User: The target is the bacteriophage lambda NinG protein, from Bacteroidota.

Target sequence: MEASIIRHYHNKSISQLIKLATKYFNNFIRQRGTSGGYFTCISCGRTQSISQLNAGHFYSAGAHAVTRFDEDNTWEQCIRCNLHLHGNLTYYRKGLEQKIGLNRLRKLDEKIAMSRHTHFRWDRFSLIEIIERYKSKVL

Starting nanobody, numbered sequentially along the chain: QVQLVESGGGLVRTGGSLRLSCAASGSTYSFRYMKWYRQAPGLQREWIATIARGGPTNYASSVEGRFTGSRENEETVYLYLNNLEPEDTAVYYCEVWSSYDNRYYWGQGTQVTVSS

This is the structural model for those sequences.
Amino acid sequence: MEASIIRHYHNKSISQLIKLATKYFNNFIRQRGTSGGYFTCISCGRTQSISQLNAGHFYSAGAHAVTRFDEDNTWEQCIRCNLHLHGNLTYYRKGLEQKIGLNRLRKLDEKIAMSRHTHFRWDRFSLIEIIERYKSKVL
Amino acid sequence: QVQLVESGGGLVRTGGSLRLSCAASGSTYSFRYMKWYRQAPGLQREWIATIARGGPTNYASSVEGRFTGSRENEETVYLYLNNLEPEDTAVYYCEVWSSYDNRYYWGQGTQVTVSS
Repeated sequence: MEASIIRHYHNKSISQLIKLATKYFNNFIRQRGTSGGYFTCISCGRTQSISQLNAGHFYSAGAHAVTRFDEDNTWEQCIRCNLHLHGNLTYYRKGLEQKIGLNRLRKLDEKIAMSRHTHFRWDRFSLIEIIERYKSKVL
Repeated sequence: QVQLVESGGGLVRTGGSLRLSCAASGSTYSFRYMKWYRQAPGLQREWIATIARGGPTNYASSVEGRFTGSRENEETVYLYLNNLEPEDTAVYYCEVWSSYDNRYYWGQGTQVTVSS
């Protein structure tokens, strides 16, 4: 990564970088999950207007930092399932099997299991890389 | 690689009916959702129906009550278009997600033209 890019972010804290990375990553997830102003919820399977669209995490971002920016862990989910049903995780997992297949889902589970033996934290350099990556993917 | 082929489009009069089909071929992975969209000239592509394996089928409000989706098998869906109006004139597309290729696939579409 070019030094000029790193310098561009020099006045932002880790917390501010996480918020910015979350903004661009979630925008990418919503864009990936949308066609014609609609999405189909990964958990309940209903197609709804994008006014109901969240970037829903299977392994929550708050509890599982390692998967916060994982494209296999984050999919289009409606507000009802994400907020009212607390992620609707049983049905989320069934939808995830279709989206990524059993092999990638097993790898996602293993990533979480391995992370329980470490104090994973996002560093400044990795967060800047995430921000730059997802800025370029959102059009 | 997945290929989608829509068929069954044509010219019909107002009040007429058509049956569209969408067949997936090539890679025969199970698709949880097969979706129908349409695009009228000069307009954005519009979602109209989602046909789920073993789950609910849902429709856009613009076609609910007139269009009925059904699933023949893992690779084939139908869309029954009833009581057609000139505003239903569009190219009709189907869409699936492939976990093998990690991408969406679209067909080339089938033209429906409704004359007054």

Advisor: All structures and binding effects here are computed estimates that only experiments could confirm.

User: I'm thinking about histidine in place of Arg32 in the binder's CDR1. Worth it?

Advisor: Probably, yes; a gain in binding is predicted. Arginine hydrogen-bonds to the backbone of target Ile42 and rests against target Gln98. Histidine keeps only the Gln98 contact, so a compact ring may suit this spot better than a long, charged chain. This candidate becomes the reference, the design to beat.

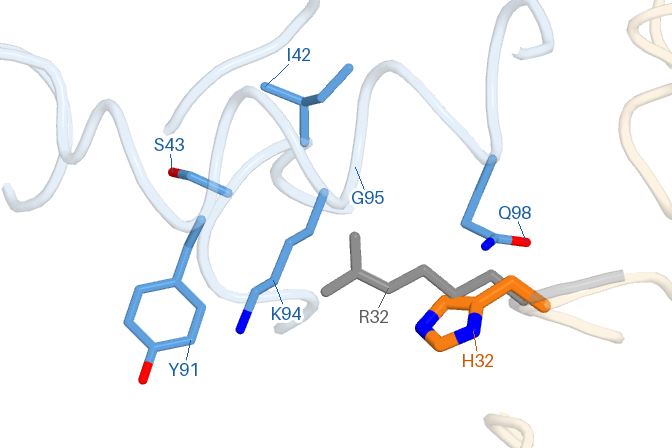
Histidine (orange) in place of Arg32 (gray), with target residues including Ile42 and Gln98 in blue. The close-ups each come from a single predicted structure, whose polar contacts are dashed; a bond that most other predictions lack is treated as absent in the text.

User: Should isoleucine in place of Lys35, also in CDR1, bind worse than the reference?

Advisor: Yes, far worse by prediction. Lysine hydrogen-bonds to Thr40 on a target strand. Isoleucine's side chain cannot make that bond, and the candidate finds no reliable binding position.

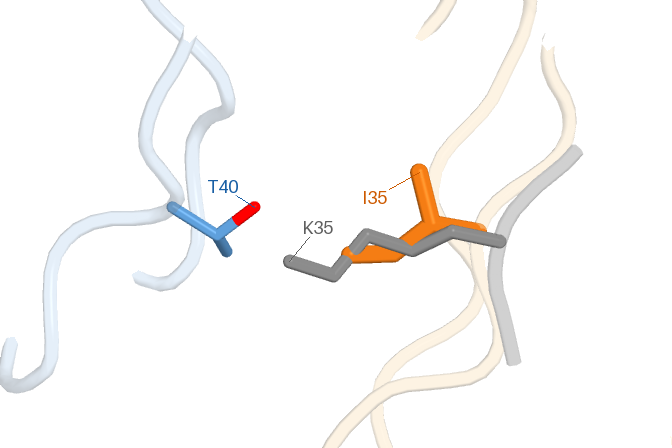
Isoleucine in place of Lys35, with target Thr40.

User: Does phenylalanine in place of CDR1's Tyr33 favour or disfavour binding?

Advisor: It is predicted to disfavour binding. Both rings lie against target Thr40 and Gly45, so the contacts don't explain the drop, though the missing hydroxyl is the only chemical difference.

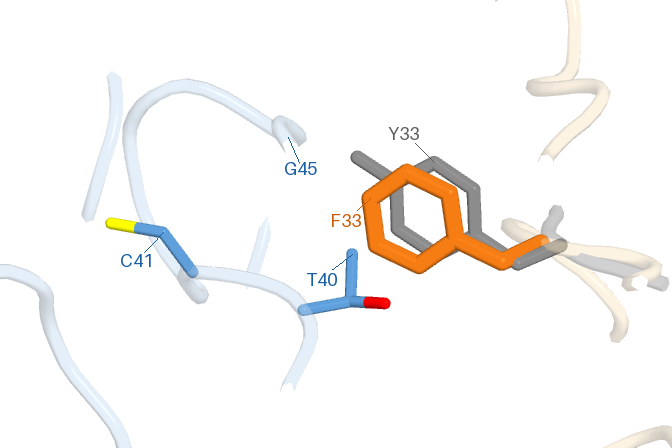
Phenylalanine in place of Tyr33, with target Thr40, Cys41 and Gly45.

User: Is glutamate in place of Ser99, in the binder's CDR3, a gain, a loss or neutral?

Advisor: Neutral, as modelled. Serine touches target Ile100, and its backbone hydrogen-bonds to target Arg104. Glutamate keeps the backbone bond but loses the Ile100 contact, and its charge brings no evident benefit. The reference keeps serine.

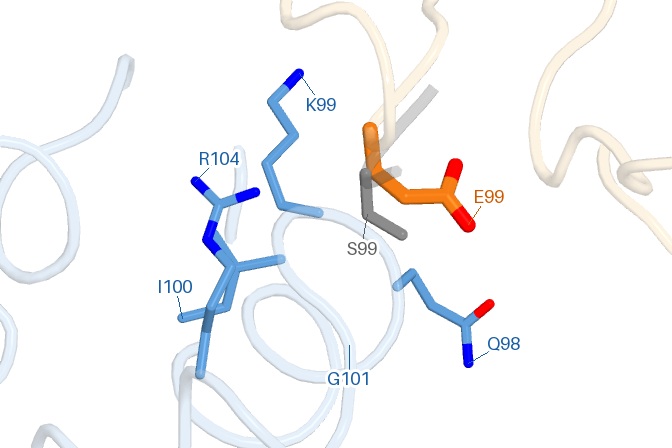
Glutamate in place of Ser99, with target Ile100 and Arg104.

User: Is serine in place of the binder's Lys35 worth trying?

Advisor: Probably not; binding is predicted to fall sharply. The hydrogen bond to target Thr40 gives way to an uncertain placement of the whole binder. Serine is polar, but probably too short to stand in for lysine.

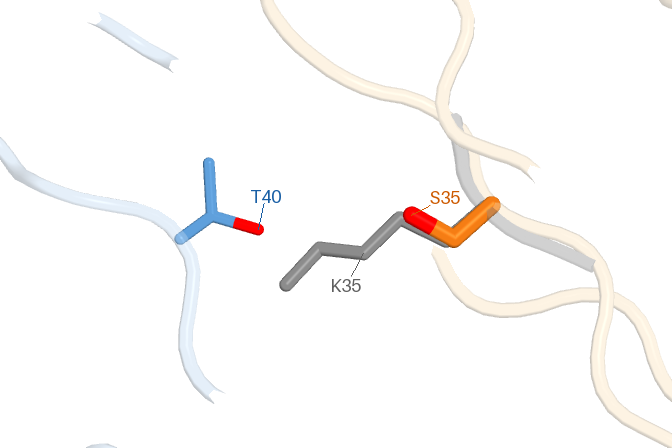
Serine in place of Lys35, laid onto the earlier design's pose, with target Thr40.

User: Would serine in place of CDR3's Tyr104 bind worse than the reference?

Advisor: Yes, it should bind much worse. In the reference, tyrosine only grazes target Arg32, Gly33, Glu76 and Lys99, yet with serine no convincing complex forms. Such light contacts hardly explain that; the ring may help support CDR3.

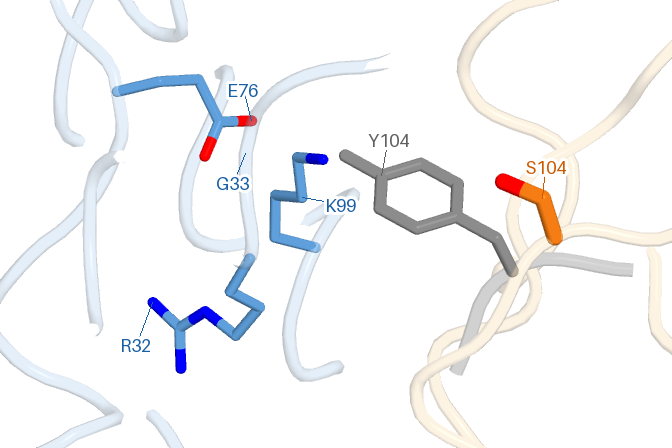
Serine in place of Tyr104, with target Arg32, Gly33, Glu76 and Lys99.

User: Comment on how alanine in place of the binder's Ser99 affects binding.

Advisor: It is expected to favour binding. Alanine retains both the contact with target Ile100 and the backbone bond to target Arg104. A methyl group plausibly suits the greasy isoleucine better than serine or glutamate does. The mutation joins His32 in the reference.

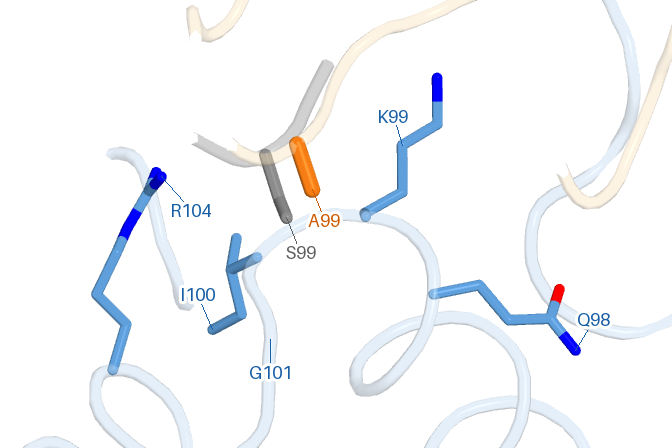
Alanine in place of Ser99, with target Ile100 and Arg104.

User: Label tryptophan in place of the binder's His32 as gain, loss or neutral.

Advisor: A predicted loss. Tryptophan keeps histidine's contact with target Gln98, adds a backbone hydrogen bond to it and reaches target Lys94. The extra contacts don't account for the result, but like arginine it may be larger than this site prefers.

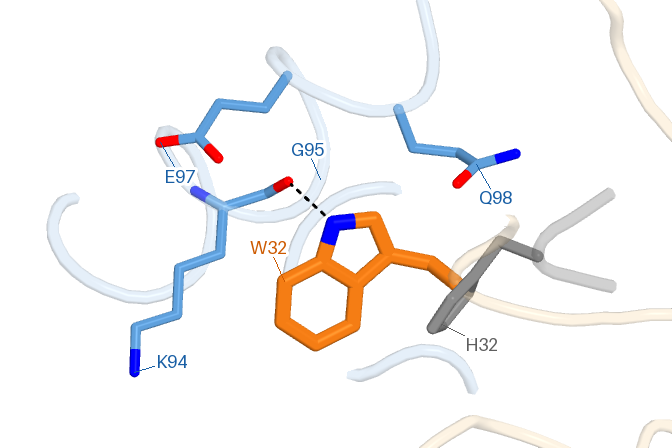
Tryptophan in place of His32, with target Lys94 and Gln98.

User: What about asparagine in place of Gly54, in CDR2? Worth it?

Advisor: Probably not; a steep fall in binding is predicted. Glycine has no consistent contact with the target, yet the asparagine candidate has no dependable docking position. Contacts offer no explanation; perhaps the loop needs glycine's backbone freedom.

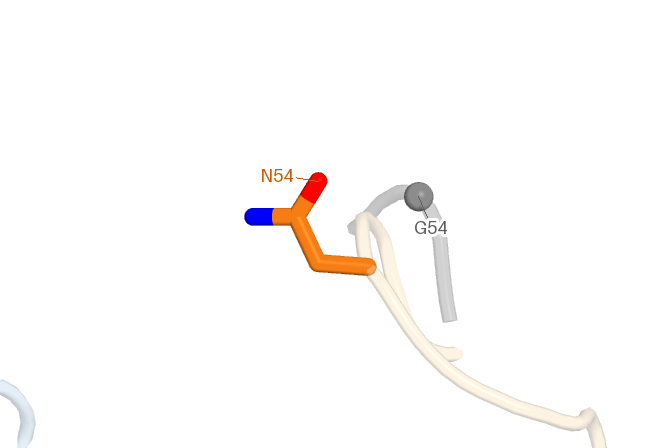
Asparagine in place of Gly54, laid onto the earlier design's pose, with no target residue near enough to draw.

User: Should tyrosine in place of the binder's Lys35 bind worse than the reference?

Advisor: Yes, much worse in the prediction. Where lysine bonds to target Thr40, tyrosine leaves the binder without a settled position. Its hydroxyl can donate a hydrogen bond, but a rigid ring probably cannot mimic lysine's flexible, charged arm.

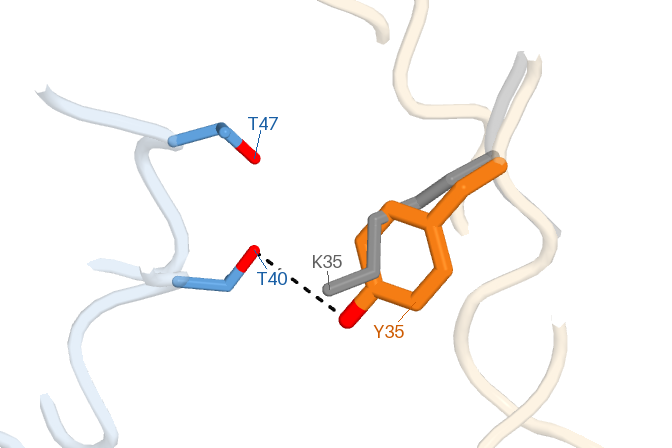
Tyrosine in place of Lys35, with target Thr40 and Thr47.

User: Does leucine in place of CDR3's Asn102 favour or disfavour binding?

Advisor: It favours predicted binding. Asparagine hydrogen-bonds to target Arg104, whereas leucine nestles against both Arg104 and target Ile100. The backbone bond from binder Ala99 to Arg104 also goes, so nonpolar packing seems worth more here than those two bonds. Leu102 is carried into the reference.

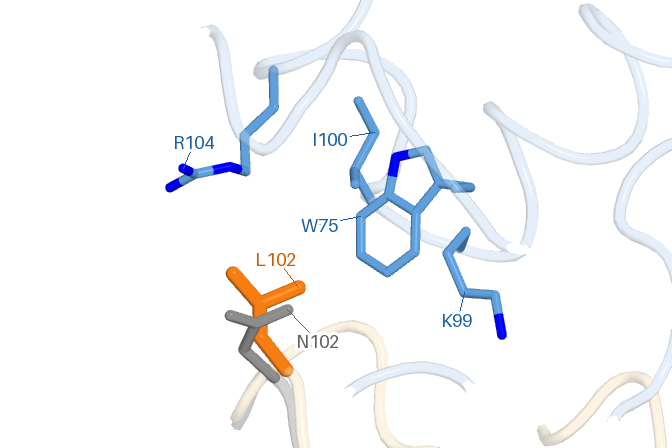
Leucine in place of Asn102, with target Ile100 and Arg104.

User: Gain, loss or neutral for lysine in place of the binder's Tyr33?

Advisor: A large computed loss. Tyrosine covers target Thr40 and Gly45. With lysine the binder docks differently, and the new side chain touches the target's terminal Leu139 and bonds to its backbone. The original arrangement probably depends on a ring here.

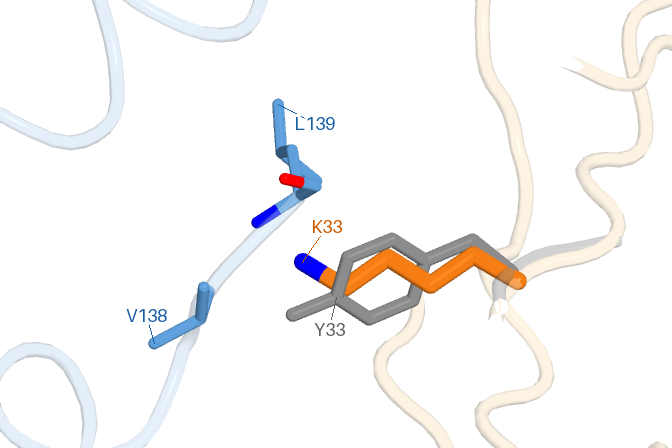
Lysine in place of Tyr33, the old binder laid onto the new pose, with target Val138 and Leu139.

User: I'm considering tryptophan in place of the binder's Leu102. Worth it?

Advisor: Probably not; binding is predicted to fall. Tryptophan keeps leucine's contacts with target Ile100 and Arg104 and adds target Arg32, Glu71, Asp72 and Trp75. However, binder Tyr37 loses target Ser35 and binder Ala99 loses Ile100, suggesting that the bulk unsettles the fit elsewhere.

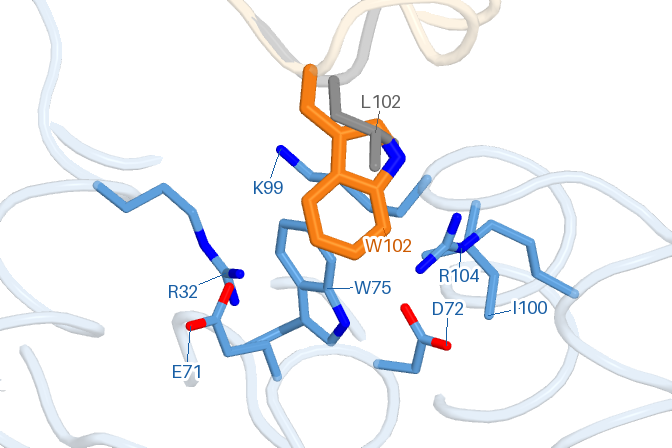
Tryptophan in place of Leu102, with target Arg32, Glu71, Asp72, Trp75, Ile100 and Arg104.

User: Would proline in place of the binder's Lys35 bind worse than the reference?

Advisor: Yes, it should be far worse. Proline has no donor to replace lysine's bond to target Thr40 and may distort the backbone. As with isoleucine, serine and tyrosine, no trustworthy complex emerges.

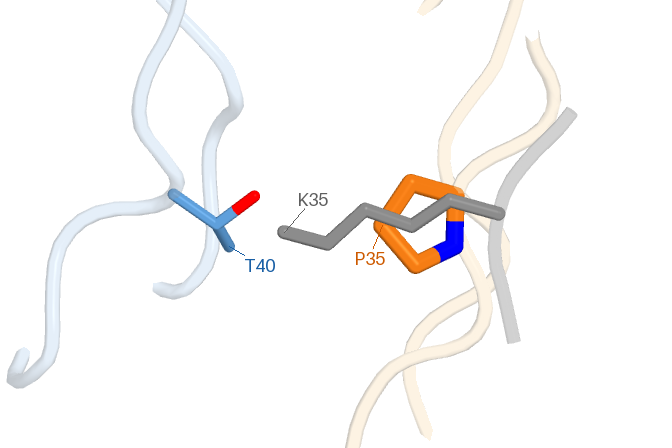
Proline in place of Lys35, with target Thr40.

User: Comment on how valine in place of the binder's Leu102 affects binding.

Advisor: It strongly disfavours predicted binding. Valine loses target Ile100 and only brushes target Arg104. Hydrogen bonds appear from binder Asn58 to the target's Thr47 backbone and from binder Tyr104 to target Lys99, but don't compensate. Valine seems too short, where tryptophan seems too bulky.

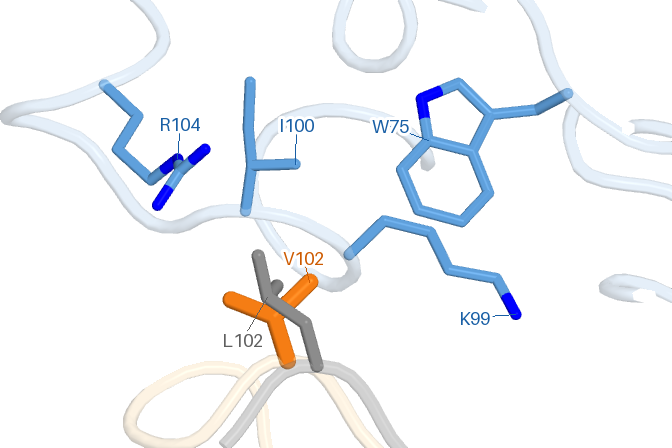
Valine in place of Leu102, with target Ile100 and Arg104.

User: How would you label asparagine in place of the binder's Tyr33?

Advisor: A large predicted loss. Tyrosine lies across target Thr40 and Gly45, while asparagine scarcely reaches Thr40. With phenylalanine costing less than lysine or asparagine, the ring appears to matter most and the hydroxyl to add something.

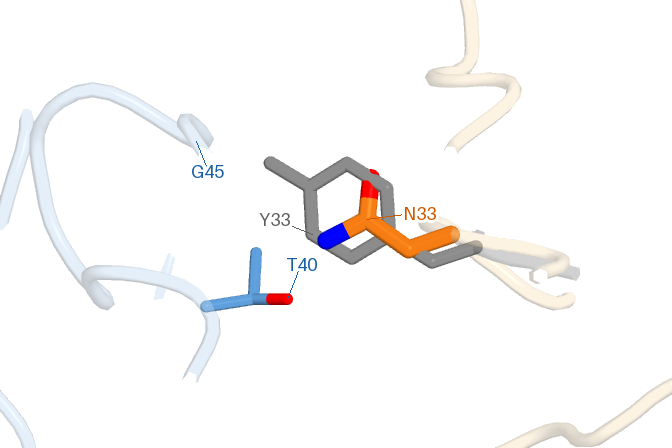
Asparagine in place of Tyr33, with target Thr40 and Gly45.

User: Is lysine in place of CDR3's Trp97 worth trying?

Advisor: Probably not; binding is expected to drop sharply. Tryptophan presses against target Trp75 and Lys99 and hydrogen-bonds to the Lys99 backbone. Lysine lacks that broad face and would bring like charges together, which may be why the candidate has no clear binding position.

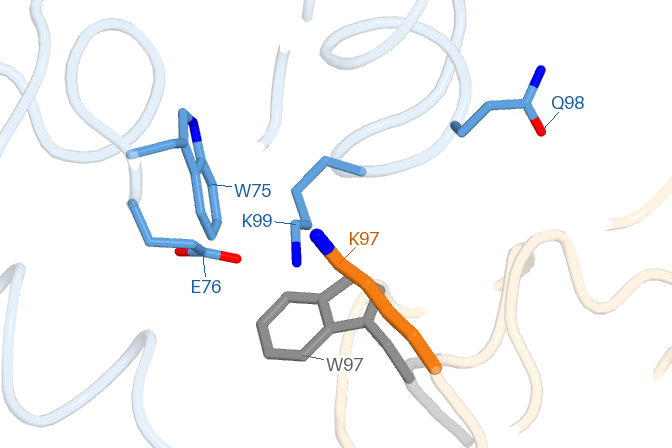
Lysine in place of Trp97, laid onto the earlier design's pose, with target Trp75 and Lys99.

User: Should phenylalanine in place of the binder's Trp97 bind worse than the reference?

Advisor: Yes, far worse as computed. It still contacts target Trp75 and Lys99 but loses the bond to the Lys99 backbone. Binder Leu102 picks up Trp75, while binder Ala99 loses target Ile100. An aromatic ring alone seems insufficient without tryptophan's size and ring NH.

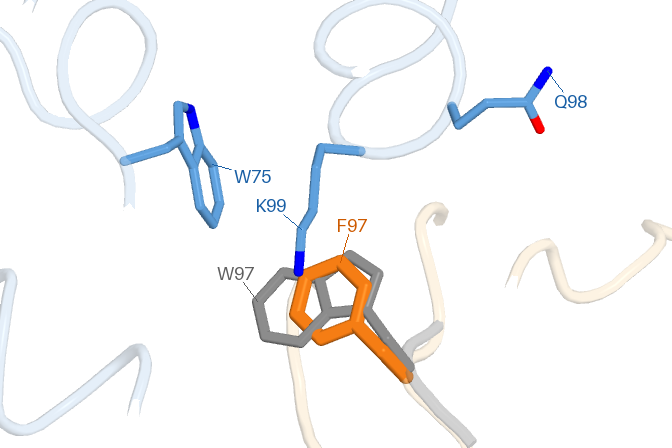
Phenylalanine in place of Trp97, with target Trp75 and Lys99.

User: Which design is best overall?

Advisor: The one carrying His32, Ala99 and Leu102. It is predicted to bind far better than the start, with moderate confidence in its modelled interface.

Its sequence: QVQLVESGGGLVRTGGSLRLSCAASGSTYSFHYMKWYRQAPGLQREWIATIARGGPTNYASSVEGRFTGSRENEETVYLYLNNLEPEDTAVYYCEVWSAYDLRYYWGQGTQVTVSS

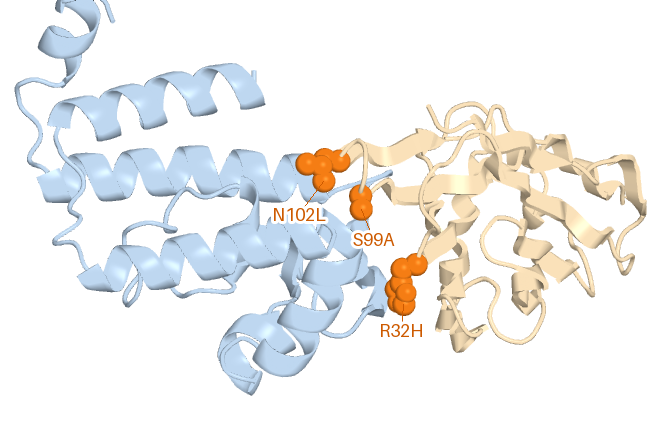
The final complex, target pale blue and binder pale orange, with side chains that differ from the start as orange spheres.

User: What does this target want from a binder?

Advisor: At the target's strands, the predictions favour binder Lys35 bonding to Thr40 and binder Tyr33 covering Thr40 and Gly45. Against target Trp75 and Lys99, they favour Trp97, with its broad ring and hydrogen bond. Along the target's helices, fit seems decisive: compact His32 beside Gln98, small Ala99 against Ile100, and medium-sized, nonpolar Leu102 against Ile100 and Arg104.

Untested contacts complete the modelled interface. Binder Trp47 meets target Tyr38 and Thr47, binder Thr50 bonds to Thr47, binder Arg53 bonds to Gln98, and binder Tyr37, Glu95 and Trp106 gather around target Ser35.

The predictions argue against replacing the binder's Tyr33, Lys35 or Trp97, putting tryptophan at 32 or 102, or shortening Leu102 to valine. They also favour keeping Gly54 and Tyr104, whose importance their contacts alone would not reveal.